Scientist: How can an antibody grip a surface that mixes exposed hydrophobic side chains with acidic ones, across both strands and a helix? The target is a DUF1902 domain-containing protein from Okeania sp. SIO3I5.

Target sequence: MAQQITCQVESFWDAEAKVWVATSADLPGLATEADTIEALSQKLREMIPELMVLNQIISSDYVGNIEFKLTSYRQEEIKVAS

Starting Fv: VH: EVQLQQSGPELVKPGASVKVSCKASGYRSRHFFMYWVKQSHGKSLEWIGYILSVNGGKSYNQKFKGKATLTVDKSSSTAFMHLNSLTSEDSAVYYCARSSFDHFRLMEYWGQGTSVTVSS VL: DIVLTQSPASLAVSLGQRATISCKASQSLTGLRAIVLNWYQQKPGQPPKLLIYAASKRASAIPARFSGSGSGTDFTLNIHPVQEEDAATYYCQQYMGLQVTFGGGTKLEIK

Co-folded model of the target and the binder:
């Protein structure tokens, strides 16, 4: 059976910079940004395995699944005017 | 263009503390890694740690845990390094260096350095 | 911690000739797709300046006379042809694992 490794990723919308920003407490050094959640997710798919190897969490010849959970938060203010 | 401006030189007595600042400016994203590096006179570079501007997440070289404390003020784009209980071995030039968000752990931009001299 | 051993500690090279600087790592610096070895130049009284990243890629605005090579544990910085402004100390740096380390430095003088 393949071993399961899971990575929690938190993201938020930065309205000033107009990007989604992602970080993870589970994977030190993981930080990136993208215009959309879809683009962010695509970056994370490439970055997470690489950083896990670089941080020596997995070996470069690791065989198995890596899952990540992306929790995204966006807060906006709507101004209602007459 | 990203620029890093550090606070001025410090001359302090043993046992004192010092707080070095590093202000980032530029037109790019305000999300960055800030690295801190120590260079004793005539010696190599030593990594102290990094802090992430967006949430204050940080990691330290084990050698500097308890000696250095990294903080960031996101509203002013300024990172700080606090050094406590100073001894003559803490005398060095301290640099801040910034990594692009997408080029993690790559020290692309460096501050001018802050000289800290600990003397009795 | 991963130890980076640079050699030589210093060298003097004639203007226009080749300078060759070695960096050896105590363990492999090959990640999944990246080689996590960088080179910096530091002139007296100045901060370090990024020259080479990923072992062989030149940083922005770095002249082609600077080149990096190597993989695994053995890395080389070449400067050819050497110019007057290349007099400096050169450091390798790695970021494999949770720690960052630097080599001891190599001082280049122009004779």
């Amino acid at each position: 059976m393949a071993q399961q490794i899971t990575c929690q990723v938190e993201s938020f919308w930065d309205a000033e910079a107009k990007v989604w920003v992602a970080t993870s407490a589970d994977l030190p050094g993981l930080a990136t940004e993208a215009d959309t959640i879809e683009a962010l997710s695509q970056k994370l798919r490439e970055m997470i395995p690489e950083l896990m190897v670089l941080n020596q969490i997995i070996s470069s010849d690791y065989v198995g699944n890596i899952e990540f959970k992306l929790t995204s938060y966006r807060q906006e203010e709507i101004k209602v005017a007459s | 263009e990203v620029q890093l401006q550090q606070s001025g030189p410090e001359l302090v007595k043993p046992g004192a503390s010092v707080k070095v600042s590093c202000k980032a400016s530029g037109y790019r994203s305000r999300h960055f890694f800030m690295y801190w590096v120590k260079q004793s006179h005539g010696k190599s570079l030593e990594w102290i740690g990094y802090i992430l501007s967006v949430n204050g997440g940080k990691s330290y070289n084990q050698k500097f845990k308890g000696k250095a404390t990294l903080t960031v003020d996101k509203s002013s784009s300024t990172a700080f390094m606090h050094l406590n209980s100073l001894t003559s071995e803490d005398s060095a030039v301290y640099y801040c260096a910034r990594s692009s968000f997408d080029h993690f752990r790559l020290m692309e931009y460096w501050g001018q350095g802050t000289s800290v001299t600990v003397s009795s | 911690d991963i130890v980076l051993t640079q050699s030589p500690a210093s060298l003097a090279v004639s203007l226009g000739q080749r300078a060759t600087i070695s960096c050896k790592a105590s363990q492999s610096l090959t990640g999944l797709r990246a080689i996590v070895l960088n080179w910096y130049q530091q002139k007296p009284g100045q901060p370090p300046k990024l020259l080479i990243y990923a072992a062989s890629k030149r940083a922005s605005a770095i002249p082609a006379r600077f080149s990096g090579s190597g993989s695994g544990t053995d890395f080389t910085l070449n400067i050819h042809p050497v110019q007057e402004e290349d007099a400096a100390t050169y450091y390798c740096q790695q970021y494999m694992g949770l720690q960052v380390t630097f080599g001891g430095g190599t001082k280049l003088e122009i004779k």

Colleague: The structures, and every verdict on binding, come from computation rather than measurement. Numbering runs sequentially along each chain. Antibody residues are marked heavy or light; all others are the target's.

Scientist: Take heavy F101L/H103S with light G31V/L98S. Heavy F101 covers V21 and the A31–E33 strand, and heavy H103 has no steady partner. Light G31 grazes the helix, while light L98 meets N55.

Colleague: The set is predicted to be neutral. Heavy L101 keeps the strand but loses V21. Light V31 packs against E50, V53 and L54, perhaps offsetting lost backbone hydrogen bonds to E50.

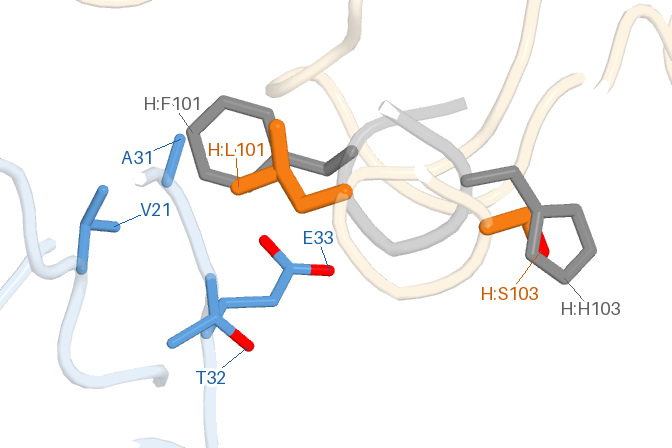
Heavy F101L/H103S near V21 and A31–E33, with old side chains gray, new ones orange and target residues blue. Each close-up shows one of several predicted models, with close polar atoms joined by dashes; the description keeps to bonds found in a majority of the models.

Scientist: And heavy R30K/F33Y/Y50D with light G97S? Heavy R30 pairs with D14 and E16, heavy F33 covers G29 and A31, and heavy Y50 skims P28 and G29. Light G97 bonds to L54, backbone to backbone.

Colleague: Predicted affinity is about unchanged. Heavy K30 keeps only E16, but new hydrogen bonds may compensate: heavy Y33 to G29's backbone, and light S97 to Q56.

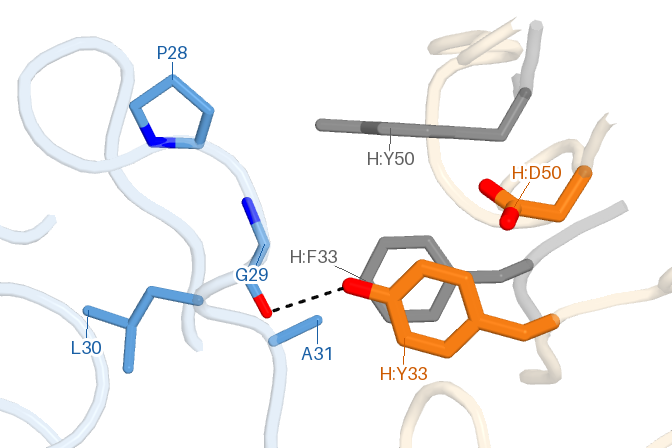
Heavy F33Y/Y50D beside P28–A31.

Scientist: What about heavy Y50F/F101S/F104M? Heavy F104 rests on M47 and L51.

Colleague: It underperforms in silico. Heavy M104 keeps both and adds G29 and L30, but heavy S101 holds only E33, and heavy D102 loses its bond to T32. Serine is probably too small to cover the strand.

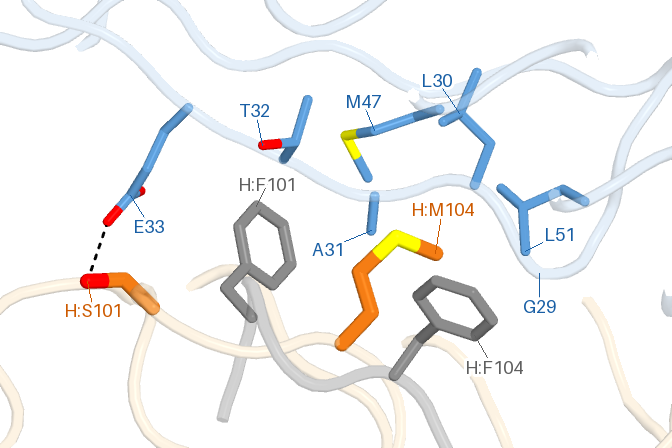
Heavy F101S/F104M with G29–E33, M47 and L51.

Scientist: Heavy D102 also forms a salt bridge with K43, and light V36 touches L54. How does heavy D102G with light V36L/L98F fare?

Colleague: Predicted affinity is lower. Light F98 gains P28, but light L36 hardly reaches L54, and glycine cannot replace the aspartate's polar bonds, a plausible cost.

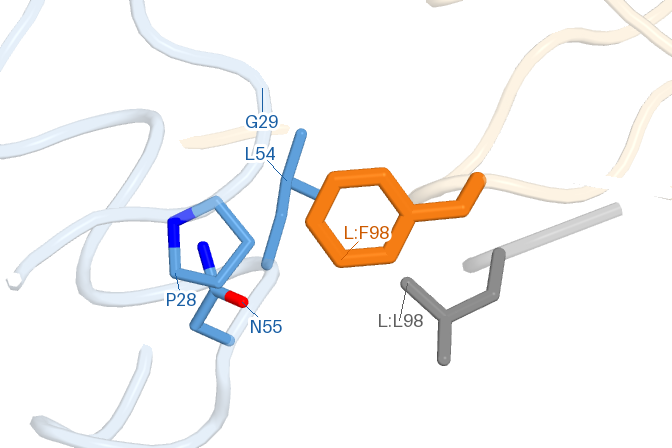
Light L98F near P28, L54 and N55, with the old binder overlaid on the new pose.

Scientist: Next comes heavy S29N/Y50I/F101M with light L98F. Heavy S29 has no regular contact.

Colleague: This is predicted to weaken binding. Heavy M101 still covers the strand, but light F98 leaves N55 for G29, and heavy R30 trades D14 and E16 for E33. That rearrangement may be responsible.

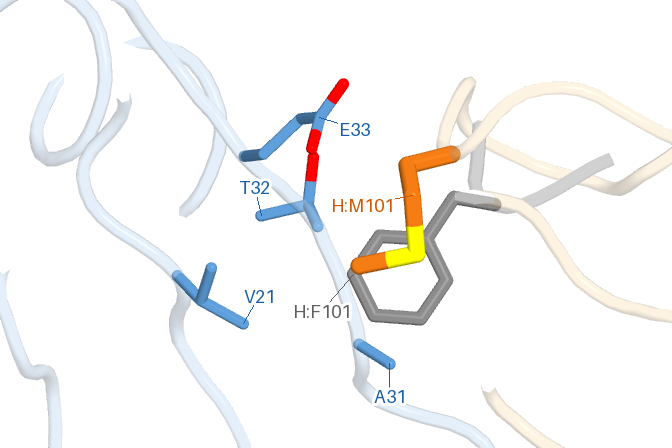
Heavy F101M against V21 and A31–E33.

Scientist: Consider heavy F104L with light V36F/M96N. Both light residues currently lean on L54.

Colleague: The candidate matches the current lead in silico. Light F36 keeps L54, while light N96 only brushes it. Heavy L104 disengages, but heavy H103 picks up E46 and M47, possibly standing in.

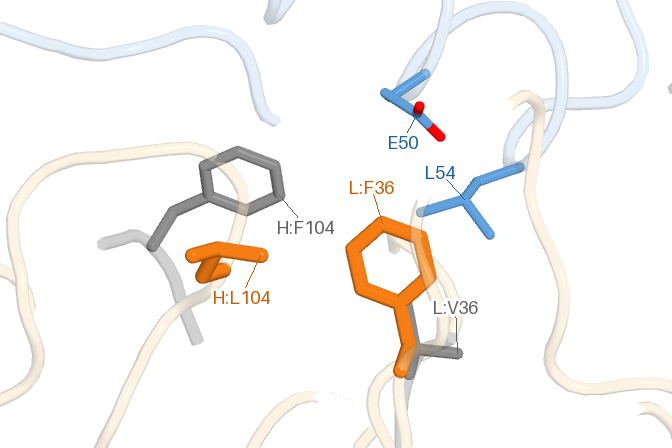
Heavy F104L and light V36F near E50 and L54, with the old binder superimposed on the new pose.

Scientist: And heavy S29D/L52Q/F104V with light G97S, where heavy L52 sits against A31?

Colleague: Together they are predicted to be deleterious. Heavy Q52 leaves A31, heavy V104 shifts to G29, and light S97 loses the backbone bond. Losing hydrophobic cover over A31 may contribute.

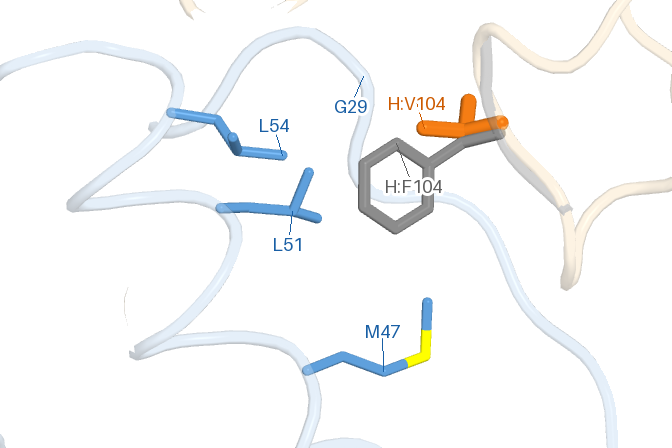
Heavy F104V with G29, M47, L51 and L54.

Scientist: Heavy R105 hydrogen-bonds to N55. What happens with heavy F104Y/R105S?

Colleague: Predicted binding holds steady. Heavy Y104 just grazes L51 and heavy S105 has no stable partner, so neither original contact appears essential.

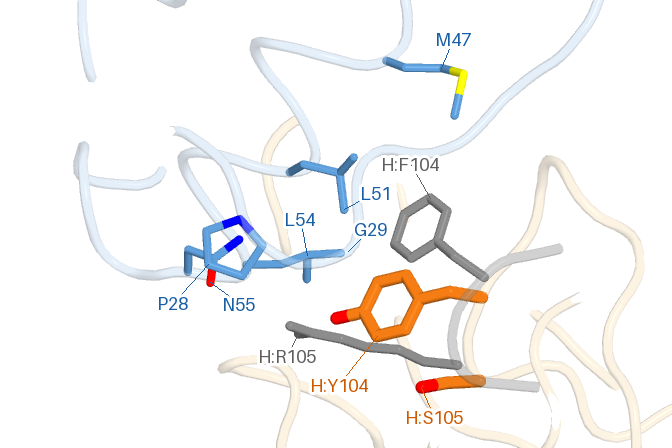
Heavy F104Y/R105S near M47, L51 and N55.

Scientist: What of heavy R30K with light G97K, at the acidic pair and the L54 backbone bond?

Colleague: They are predicted to be neutral. Heavy K30 pairs with E16 alone. Light K97 retains the backbone bond and adds Q56, suggesting room for a side chain there.

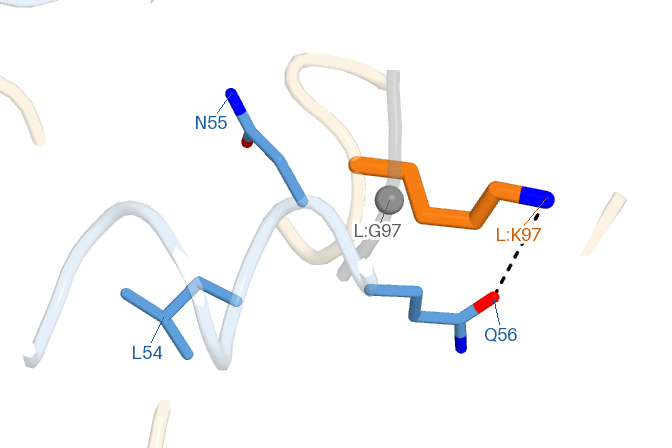
Light G97K beside L54–Q56.

Scientist: Now heavy H31Y/F101L. Heavy H31 bonds to D14 and touches V21, which heavy F101 also reaches.

Colleague: This outperforms in silico and becomes the current lead. Heavy Y31 keeps both partners and adds F12, heavy L101 holds A31–E33, and heavy V54 gains T23. Tyrosine plausibly suits this mixed patch by offering both a ring and a hydroxyl, though the substitutions aren't separated.

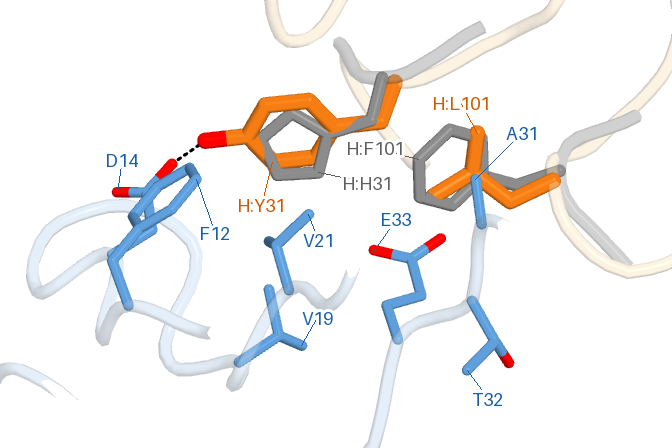
Heavy H31Y/F101L with F12, D14, V21 and A31–E33.

Scientist: On that lead, how about heavy R30K/F33W/G57A? Heavy R30 still bridges D14 and E16, heavy F33 covers G29 and A31, and heavy G57 has no steady contact.

Colleague: Predicted affinity is higher, so all three carry forward. Heavy K30 keeps D14, heavy W33 has the same partners, and heavy A57 stays clear. The larger ring might cover those small residues better, but the contacts don't explain the gain.

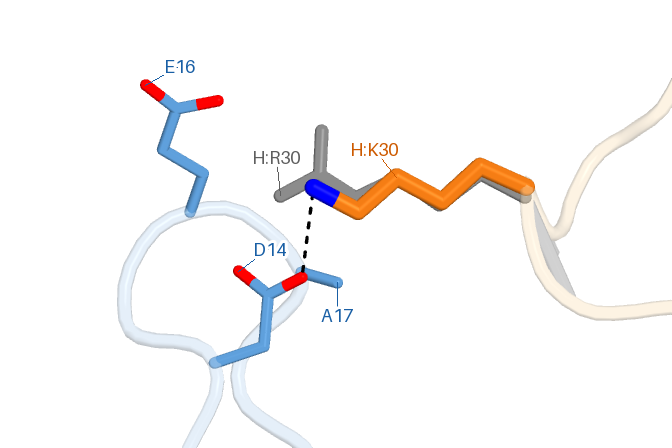
Heavy R30K near D14, E16 and A17.

Scientist: Then heavy V54L/D102N with light A34Y/G97Q? Heavy V54 spans F12, V21 and T23, and heavy D102 holds T32 and K43. Light A34 and light G97 make backbone bonds to E50 and L54.

Colleague: It underperforms the current lead in silico. Heavy L54 retains only F12, and light Y34 loses its hydrogen bond. Heavy N102 still bonds to both partners, but without a charge. Poorer packing and the missing salt bridge could each matter.

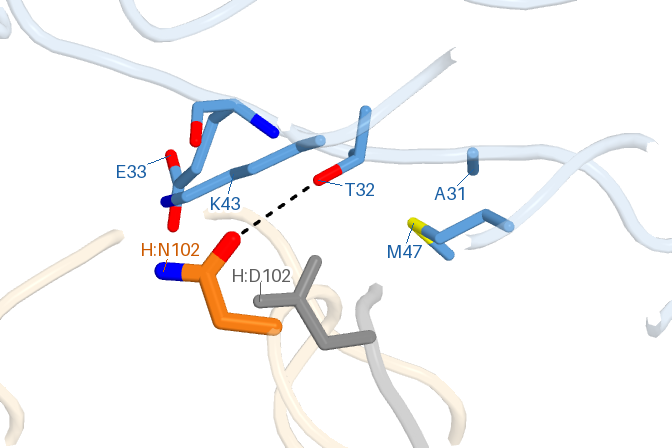
Heavy D102N with T32, K43 and M47.

Scientist: What about heavy S100D/R105Q with light T30D/G31V? Heavy S100 and light T30 lack steady partners, heavy R105 bonds to N55, and light G31 skims the helix.

Colleague: These are predicted to strengthen binding, giving a new lead. Heavy Q105 releases N55, and the aspartates make little or no contact. Light V31 packs on E50, V53 and L54, while light Y95 and light L98 also settle onto L54. Hydrophobic burial may outweigh lost backbone bonds to E50, but this valine also appeared in a neutral candidate, so context seems to matter.

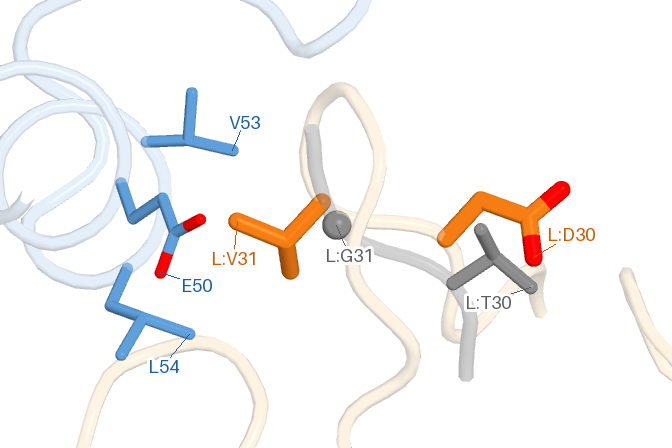
Light T30D/G31V beside E50, V53 and L54.

Scientist: And light G97R/L98S? The glycine bonds to L54, and the leucine now touches P28, L54 and N55.

Colleague: Predicted affinity hardly moves. Light R97 keeps the backbone bond and reaches Q56, light S98 hydrogen-bonds to N55, and backbone bonds to E50 return. Polar contacts apparently make up for lost packing.

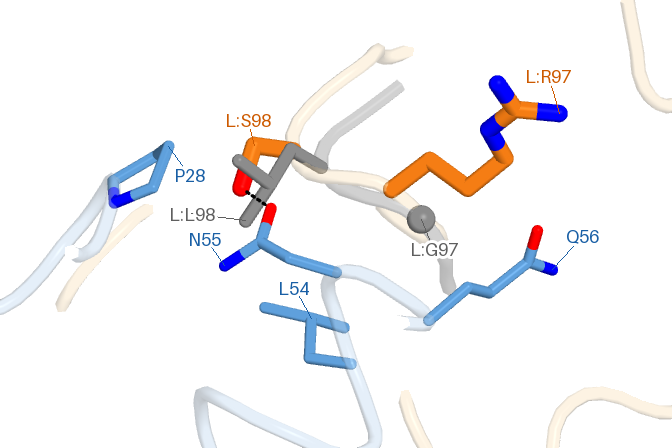
Light G97R/L98S with P28 and L54–Q56.

Scientist: Consider heavy S29G/W33Y/L101F with light Y95I. Heavy S29 now bonds to E33, heavy W33 covers G29 and A31, heavy L101 lines the strand, and light Y95 meets L54.

Colleague: Predicted affinity is far lower. Heavy Y33 bonds to G29's backbone, but heavy G29 and heavy F101 both miss E33, light I95 scarcely reaches L54, and heavy V54 loses V21 and T23. Losses on both strand and helix probably add up.

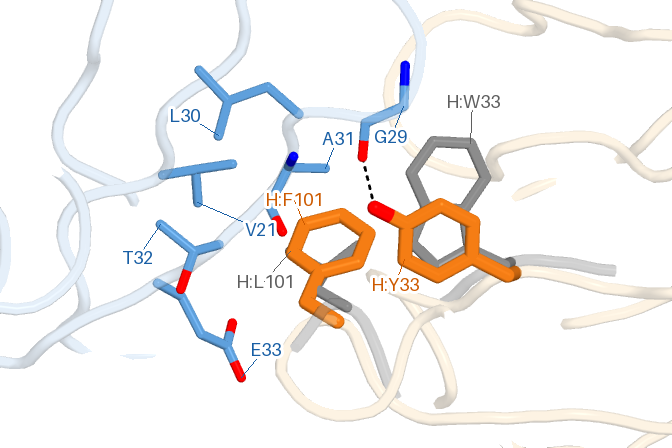
Heavy W33Y/L101F near V21 and G29–E33.

Scientist: How does heavy Y31R/Y50R/L101F with light Y95F do? Heavy Y31 holds F12, D14 and V21, while heavy Y50 just brushes P28 and G29.

Colleague: The combination is predicted to be deleterious. Light F95 keeps L54, but heavy R31 turns to a salt bridge with E33, and heavy K30 loses D14. Charge pairing seems a poor replacement for covering the aromatic patch.

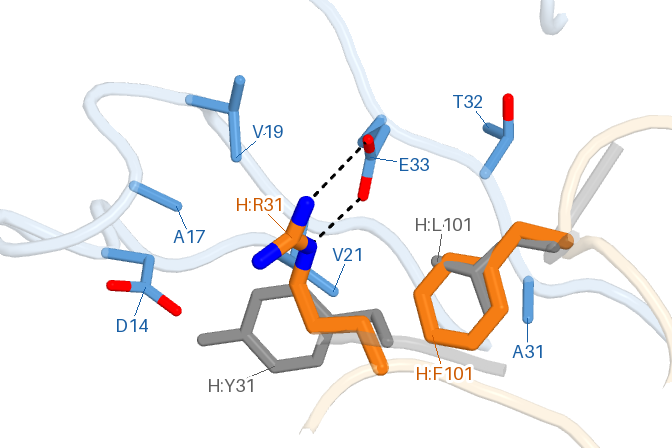
Heavy Y31R/L101F with D14, V21 and A31–E33.

Scientist: And heavy L52M with light L32Y/Y95I? Heavy L52 touches A31, light Y95 touches L54, and light L32 spans P49, E50, V53 and S60.

Colleague: It underperforms in silico. Heavy M52 moves to G29, light Y32 keeps only P49, and light I95 again loosens from L54. Shape probably matters here, beyond hydrophobicity alone.

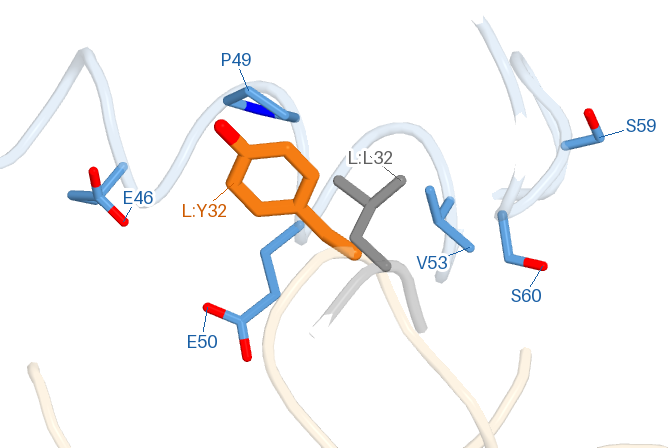
Light L32Y near P49, E50, V53 and S60.

Scientist: Which design comes out best, and what does this target want?

Colleague: The best carries heavy R30K/H31Y/F33W/G57A/S100D/F101L/R105Q and light T30D/G31V. It far outperforms the start in silico, with a confidently modelled interface.

Final Fv: VH: EVQLQQSGPELVKPGASVKVSCKASGYRSKYFWMYWVKQSHGKSLEWIGYILSVNGAKSYNQKFKGKATLTVDKSSSTAFMHLNSLTSEDSAVYYCARSDLDHFQLMEYWGQGTSVTVSS VL: DIVLTQSPASLAVSLGQRATISCKASQSLDVLRAIVLNWYQQKPGQPPKLLIYAASKRASAIPARFSGSGSGTDFTLNIHPVQEEDAATYYCQQYMGLQVTFGGGTKLEIK

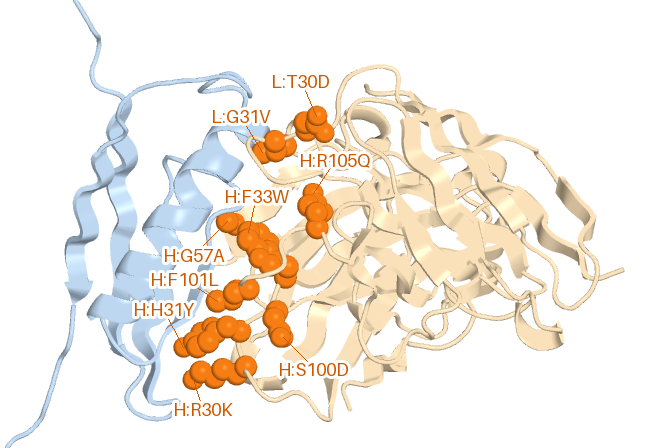
The final complex, with the target pale blue, the binder pale orange and side chains that differ from the start as orange spheres.

Colleague: Although the substitutions came in groups, the predictions favor hydrophobic cover with a few polar anchors. On the strands, that means tyrosine at heavy 31 over F12 and V21, tryptophan at heavy 33, leucines at heavy 52 and 101, and valine at heavy 54. The anchors are a positive charge at heavy 30 near D14 and aspartate at heavy 102 for T32 and K43.

On the helix around V53 and L54, they favor valine at light 31, leucine at light 32 and an aromatic at light 95. Heavy 104 and 105 and light 97 tolerate some variety. They argue against removing the charge at heavy 102, and against serine at heavy 101, arginine at heavy 31, isoleucine at light 95 and phenylalanine at light 98.